The binder covered a patch of methylated-DNA--protein-cysteine methyltransferase, a bacterial DNA repair protein, made up of a short, positively charged helix, the loop leading into it, a tyrosine on a neighbouring helix and a second loop nearby.

Target sequence: MQVLKAPFGNLYIYADKDFLLAVSFRQIDAINAKVDDNHPILKQTTQQLDDYFSGNCRTFDLPLQPQGTQFQQQVWQQLQKIDYGTTANYGQVAAAIGNPKAVRAVGNANNKNPIVIVIPCHRVIGASGQLVGYGGGLPVKEWLLNHEQKYA

Starting binder sequence: SEEDRLFARYADRVFFGPGEEAMEEVLAIVNPAFLRRLVENFEVGERDAQQEDRYRRAVARLREVEQ

In silico complex, binder last:
Amino acid sequence: MQVLKAPFGNLYIYADKDFLLAVSFRQIDAINAKVDDNHPILKQTTQQLDDYFSGNCRTFDLPLQPQGTQFQQQVWQQLQKIDYGTTANYGQVAAAIGNPKAVRAVGNANNKNPIVIVIPCHRVIGASGQLVGYGGGLPVKEWLLNHEQKYA
Amino acid sequence: SEEDRLFARYADRVFFGPGEEAMEEVLAIVNPAFLRRLVENFEVGERDAQQEDRYRRAVARLREVEQ
């Protein structure tokens, strides 16, 4: 585990030997991971996130293995195609994964994203441009969107 | 279409929004195609407690409108 101080609060970063597993707004007690300053993936992740917050990183190059259902993983893969400084709505994501009737289910999967920021769930917004949900709270979602607009 | 316009206006707030305003407005609408589309979206995937309540209310309204 590693803790990264972001402009809006702490991020809690978890990896196994080979993959980044989580970037969370809350510590995940069930993992019971110790702080490890020498873990290569945690070091890569903290460096790229620091660069992201400084406006110097627009794309992440990290080995991801988010845990979830096949449907959740389809959604999270599709989220990664939304470019820095842009947004998509929930219906566009549902259509892109071949299930246009799954708008609500896409939103639920988006809100269950275990690797925030790196998998850009903050870039999915309502069809009218409204912000309707985010695991870190709407002020954090707004911060991330404004940050990306500033450096886009 | 009117269905597309209503879905764009209400769906995200009905699925994910707090409070009852959007749901109350939706329950006043007499458009079977729109209500059917909401119900179909509720039926895909798991629902939390709020979504389950809203799903059942949407189903009941659709049945009422289709009578």
């Amino acid at each position: 585990m590693q803790v990264l101080k972001a402009p809006f609060g702490n991020l809690y970063i978890y990896a196994d030997k080979d993959f980044l597993l989580a970037v969370s707004f809350r510590q995940i007690d069930a993992i019971n991971a110790k702080v490890d300053d020498n873990h290569p993936i945690l070091k890569q992740t903290t460096q790229q996130l620091d660069d992201y917050f400084s406006g110097n990183c627009r794309t992440f190059d990290l080995p991801l293995q988010p845990q979830g259902t096949q449907f959740q993983q389809q959604v999270w893969q599709q989220l990664q195609k939304i470019d820095y400084g842009t947004t998509a709505n929930y219906g566009q994501v549902a259509a892109a994964i071949g299930n246009p009737k799954a708008v609500r289910a896409v939103g639920n999967a988006n809100n269950k994203n275990p690797i925030v920021i790196v998998i850009p769930c903050h870039r999915v917004i309502g069809a009218s441009g409204q912000l309707v949900g985010y695991g870190g709270g709407l002020p954090v979602k707004e911060w991330l969107l404004n940050h990306e607009q500033k450096y886009a | 279409s009117e269905e597309d316009r209503l879905f764009a206006r209400y769906a995200d707030r009905v699925f994910f929004g707090p409070g009852e305003e959007a749901m109350e407005e939706v329950l006043a609408i007499v458009n079977p195609a729109f209500l059917r589309r909401l119900v179909e979206n509720f039926e895909v995937g798991e629902r939390d407690a709020q979504q389950e309540d809203r799903y059942r209310r949407a189903v009941a309204r659709l049945r009422e409108v289709e009578q």

On the target, the helix carried V103, R104, G107 and N108, with K101 and A102 just before it. The tyrosine was Y90, and the second loop ran from G126 to V132. The binder met this patch with its first helix, the end of its third, the loop that followed and the start of its fourth. All structures and binding changes here were computed, not measured. Each candidate was made from, and compared with, the best design so far, called the template, and every swap refers to a binder residue.

The first candidate, A8S, replaced an alanine in helix 1 that only grazed the target's A127 and S128. Predicted binding was essentially unchanged, and the template stayed. The serine brushed the same residues and Q130, apparently without finding a firm partner for its hydroxyl.

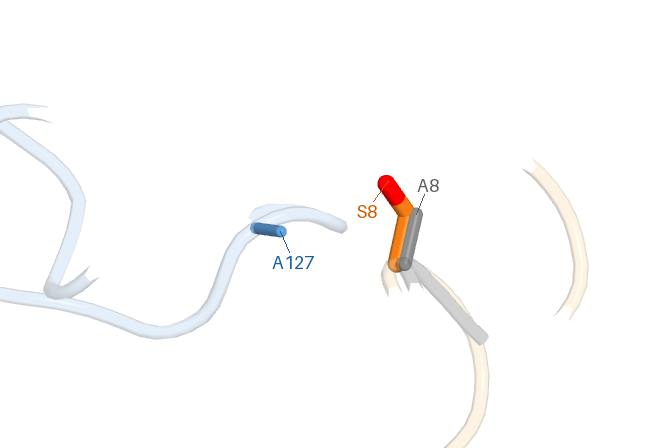
A8S beside target A127, with the old side chain gray, the new one orange and the target's residues blue, as in all the close-ups. Each close-up shows one of several predicted models, with close polar atoms joined by dashes; the discussion ignores those that don't recur across predictions.

Q51E changed a glutamine in helix 4 that lay against the target's R104 and hydrogen-bonded to both R104 and N108. It was predicted to boost binding and became the template. The glutamate kept the packing and the bond to N108, and formed a salt bridge with R104. Adding a negative charge in a side chain of nearly the same shape probably outweighed the packing lost elsewhere, by binder D12 on target Y90 and V132 and by binder N41 on target V103.

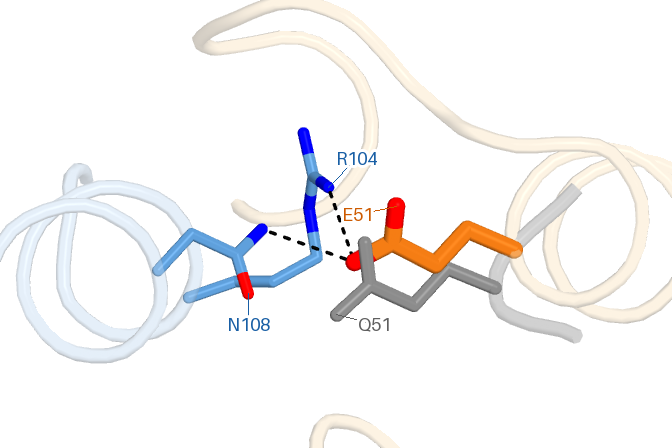
Q51E with target R104 and N108.

F16M+E40R+E46D+R47F reached across the interface. In the template, F16 rested on the target's Y90, R104, G107 and V132, and E40 formed a salt bridge with K101. The backbone of E46 hydrogen-bonded to R104, which R47 grazed. The combination was predicted to diminish binding sharply, and the model could not place the binder reliably. An arginine facing K101 might have been repelled, but no single swap could be blamed.

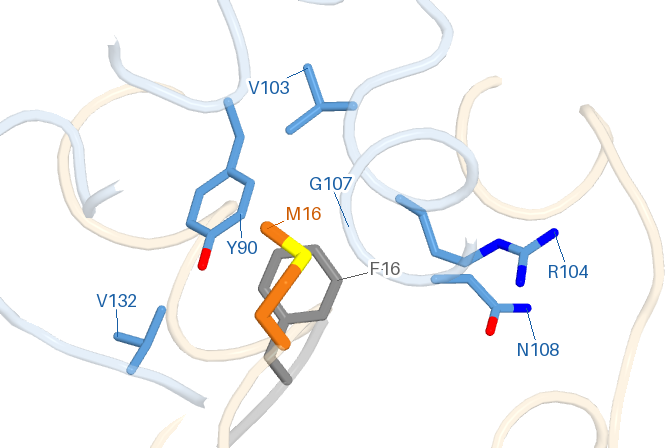
F16M among target Y90, V103, R104, G107, N108 and V132.

In F15I+N41Q+G45A+V65L, the original F15 leaned on the target's V103 and R104. N41 lay against K101 and hydrogen-bonded to the backbone of V103, while the backbones of N41 and G45 bonded to R104. V65 had no lasting contact. Predicted binding fell steeply, with no dependable bound arrangement. Several residues around target V103 and R104 had changed shape together, so their effects could not be separated here.

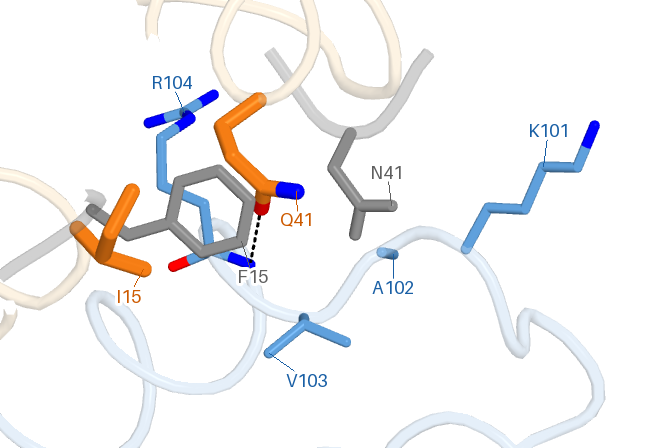
N41Q and F15I near target K101, A102, V103 and R104.

F16L alone shortened the side chain resting on the target's Y90, R104, G107 and V132. This was predicted to diminish binding greatly. The leucine still reached Y90, G107 and V132, but no longer R104. In this template, the larger ring may have helped hold the target's arginine in place.

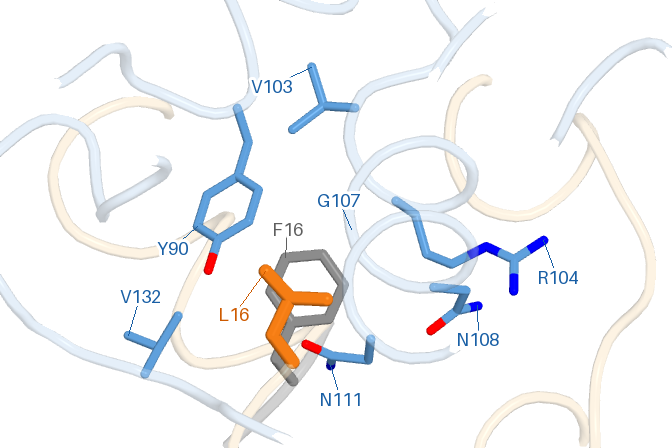
F16L with target Y90, V103, R104, G107, N108, N111 and V132.

E40D trimmed the helix 3 glutamate that lay against the target's K101 and paired with its charge. The prediction hardly moved, so the template kept E40. The aspartate still touched K101 but made no salt bridge, suggesting that the bridge itself was dispensable when a negative side chain remained nearby.

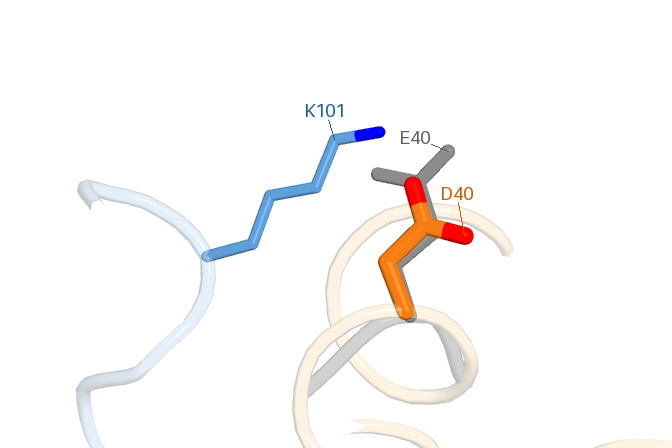
E40D next to target K101.

V30D put a charge on a binder loop residue that had no consistent contact with the target. It left predicted binding about where it was and was not adopted. The aspartate also stayed clear of the target, which probably explained the indifference.

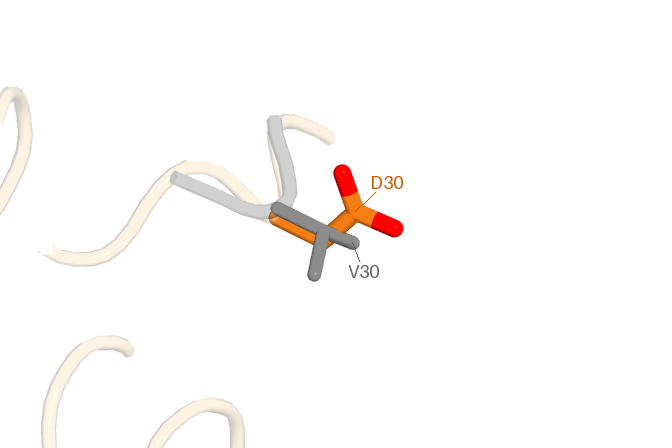
V30D, with no target residue near enough to be drawn.

F16L+V30D+E46P+Q50R joined two previously tried swaps to two new ones. F16 sat on the target's Y90, R104, G107 and V132, and E46 bonded to R104 through its backbone, while V30 and Q50 had no regular contact. Together they were predicted to boost binding, and all four entered the template. L16 again missed R104, P46 kept the backbone bond, and D30 and R50 made no lasting contact. Elsewhere, the backbone of binder A8 gained a hydrogen bond to target S128, binder D12 settled on Y90, and binder N41 regained its packing on V103.

Proline may have stiffened the binder loop in a shape suited to R104, but neither E46P nor Q50R was tested alone, so the credit could not be assigned. The effect of leucine at position 16 evidently depended on the rest of the binder.

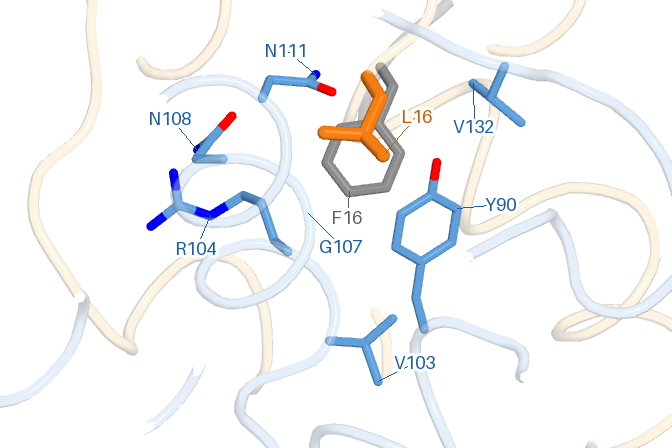
F16L in the combined candidate, with target Y90, V103, R104, G107, N108, N111 and V132.

E40S removed both the charge and most of the length of the glutamate paired with the target's K101. The model predicted that it would diminish binding severely. The binder took up a different position, in which the serine merely brushed the target's I28, A30 and I31. Since aspartate had been tolerated in the earlier template, a negative charge near K101 may have helped steer the binder to its site.

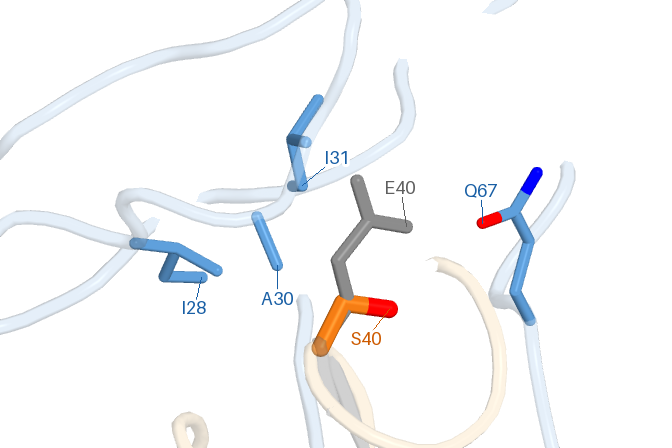
E40S in superimposed binders, with target I28, A30, I31 and Q67.

F7T+E40R+R47E+E51L altered F7, which rested on the target's V103, and E40, the partner of K101. It also changed R47, which lay against R104 despite their like charges, and E51, which bound R104 and N108. A large loss of binding was predicted, and no trustworthy complex emerged. Any relief from reversing the charge at position 47 may have been swamped by removing the acids at 40 and 51 and the ring at 7.

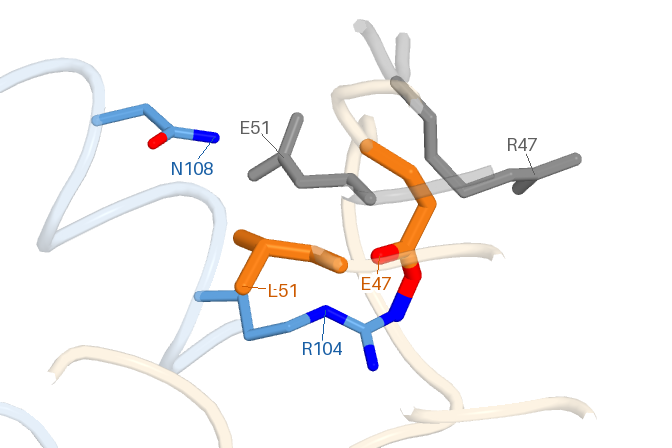
E51L and R47E with target R104 and N108.

A8E enlarged an alanine whose backbone now hydrogen-bonded to the target's S128. The swap was predicted to diminish binding. The glutamate lay against A127, but the bond to S128 disappeared, as did the packing of binder D12 on target G126. With serine neutral earlier, the likely problem was a long, charged side chain disturbing the close approach of helix 1 to this loop.

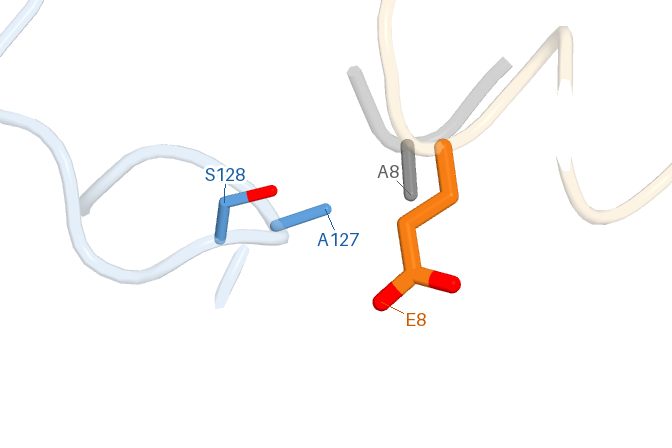
A8E beside target A127 and S128.

G45H added a side chain to the loop glycine whose backbone bonded to the target's R104. Predicted binding diminished. The histidine kept that bond and reached the target's F71 and A105. Binder D12 gained contacts with target Q130 and V132, and binder N41 bonded to the backbone of R104. However, binder L16 left V132, and binder E40 and N41 no longer packed against K101. The added bulk seemed to shift the binder, trading existing contacts for less useful ones.

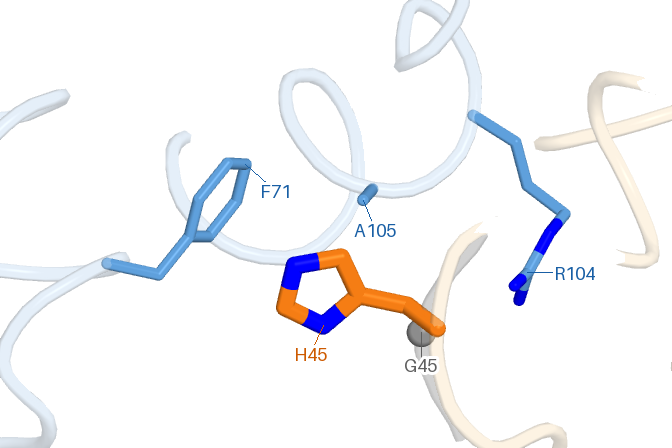
G45H with target F71, R104 and A105.

N41Q lengthened the asparagine that nestled against the target's K101 and V103, bonded to the V103 backbone and offered its own backbone to R104. This small change was predicted to diminish binding heavily. The glutamine retained those contacts and even added a bond to the K101 backbone. Yet binder F7 stopped packing on target V103, binder E40 stopped packing on K101, and the charge of binder R47 moved away from R104. The extra methylene probably pushed its neighbours out of position, although the contacts only partly explained so large a drop.

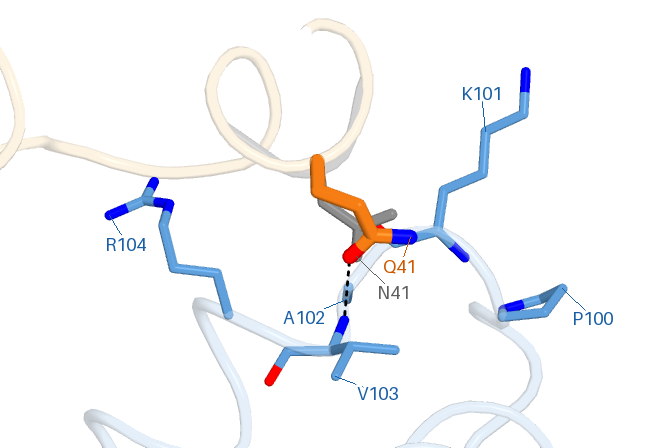
N41Q against target P100, K101, A102, V103 and R104.

A8P+R9H+L16R+V44I changed A8, bonded through its backbone to the target's S128, and R9, which skimmed S128 and Q130. It also replaced L16, seated on Y90, G107 and V132, and V44, which lay on K101 and A102 and bonded to R104 through its backbone. The candidate fared far worse in predicted binding and had no reliable placement. A proline within a helix and a charge on a largely nonpolar patch were both plausible causes.

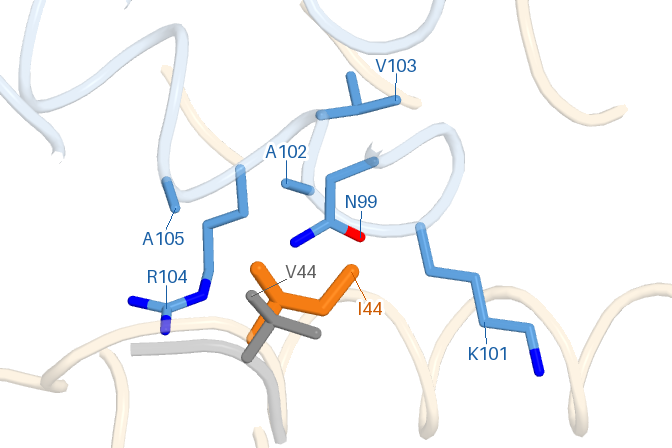
V44I, overlaid on the template complex, with target N99, K101, A102, V103, R104 and A105.

F15W+E40N+F42Y+E51W involved the phenylalanines flanking the target's R104, with F15 also touching V103, and the glutamates paired with K101 and R104. These swaps were predicted to diminish binding drastically, leaving the bound position uncertain. Larger rings may have crowded R104 just as the charge pairing was lost.

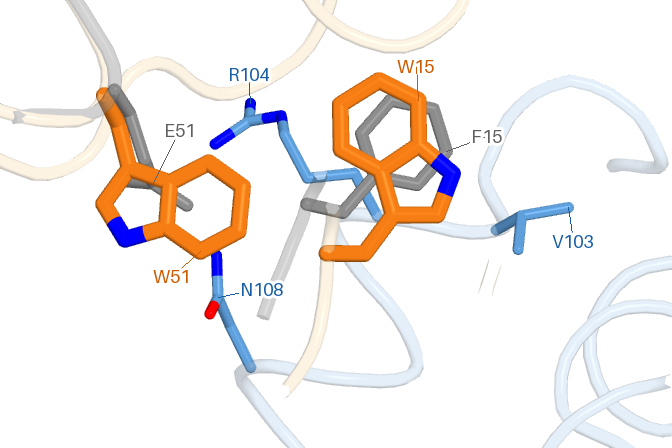
F15W and E51W, overlaid on the template complex, with target V103, R104 and N108.

N41E returned to the asparagine that fitted against the target's K101 and V103 and bonded to the V103 backbone. Predicted binding dropped a long way, and the model found no convincing complex. Glutamate has the extra length of glutamine and lacks an amide to donate a hydrogen bond. Both results suggested that a close fit mattered more here than a charge complementary to K101.

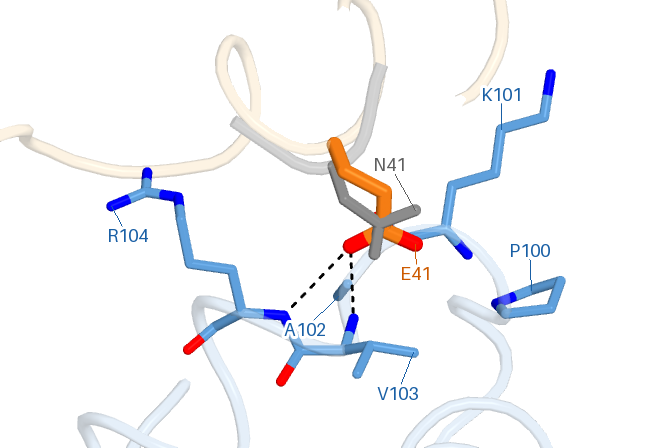
N41E with target P100, K101, A102, V103 and R104.

In D12Y+L16N+E40Y+E51H, the outgoing D12 touched the target's Y90 and G126 and bonded to the A127 backbone. L16 covered Y90, G107 and V132, E40 paired with K101, and E51 bound R104 and N108. The set was predicted to diminish binding markedly, and the binder could not be positioned with confidence. Losing both salt bridges and a nonpolar contact offered a likely explanation, though the individual contributions were unknown.

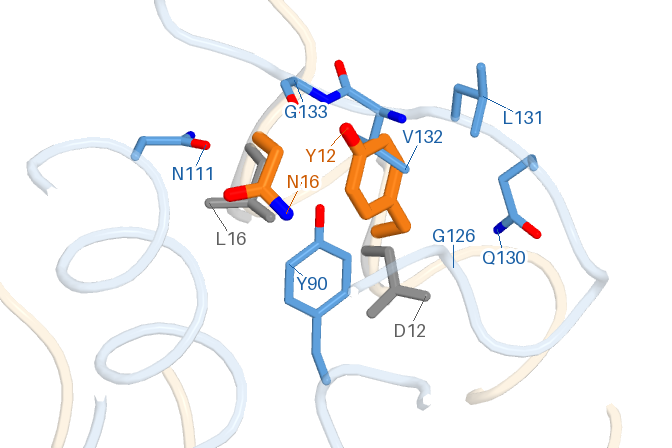
L16N and D12Y, overlaid on the template complex, with target Y90, N111, G126, Q130, L131, V132 and G133.

D12S made a smaller, neutral residue of the aspartate that lay on the target's Y90 and G126 and bonded to the A127 backbone. The swap was predicted to boost binding, and this candidate took over as template. The serine gave up G126 and A127 and packed on Y90 and V132. The backbones of binder A8 and R9 gained hydrogen bonds to target Q130, and binder R13 came to rest against it. Removing a partly buried charge probably let helix 1 settle more comfortably along the target's loop.

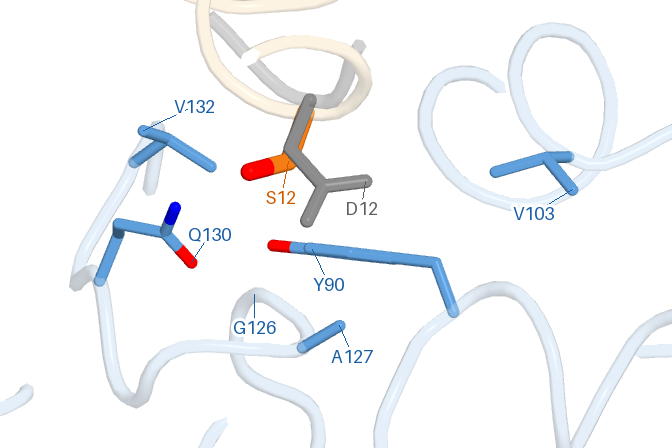
D12S among target Y90, V103, G126, A127, Q130 and V132.

F15I, on its own, replaced the ring that lay across the target's V103 and R104. It was predicted to diminish binding steeply and gave no credible bound structure, so F15 stayed. Isoleucine is also nonpolar, but it probably could not match the reach of phenylalanine or offer a flat aromatic face to the arginine.

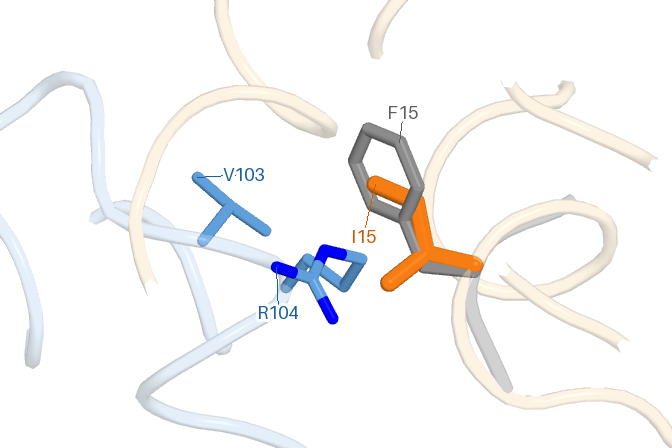
F15I with target V103 and R104.

The best design overall was the D12S candidate, which carried D12S+F16L+V30D+E46P+Q50R+Q51E relative to the start. Its predicted binding was far better than that of the starting binder, and its interface was modelled with confidence.

Final binder sequence: SEEDRLFARYASRVFLGPGEEAMEEVLAIDNPAFLRRLVENFEVGPRDAREEDRYRRAVARLREVEQ

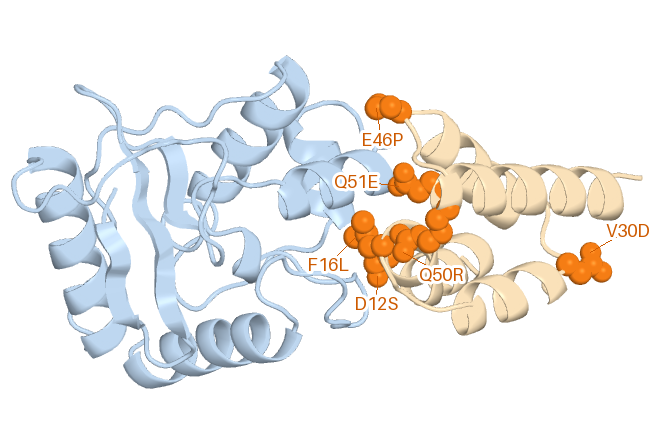
The whole final complex, with the target pale blue, the binder pale orange and the side chains that differ from the start shown as orange spheres.

The predictions favored a binder built around the target's R104. Binder positions 41, 42 and 44 to 46 offered it backbone hydrogen bonds, F15 and F42 packed against it, and a glutamate at 51 paired with its charge while bonding to N108. Beside the target's K101 and V103, the model preferred an acid at binder position 40 and asparagine at 41, with F7 covering V103. Toward the target's Y90, V132 and the loop around Q130, it favored small residues at binder positions 8 and 12. Position 16 held a nonpolar side chain, with leucine succeeding only alongside the accompanying swaps that included P46 and R50.

The changes to avoid, by these predictions, were losing the ring at 15, removing the charge at 40, lengthening 41, and adding bulk at 8 or 45. Candidates that changed several residues at the heart of the interface at once generally fared badly, and a new contact was no guarantee of better predicted binding when neighbouring contacts were lost.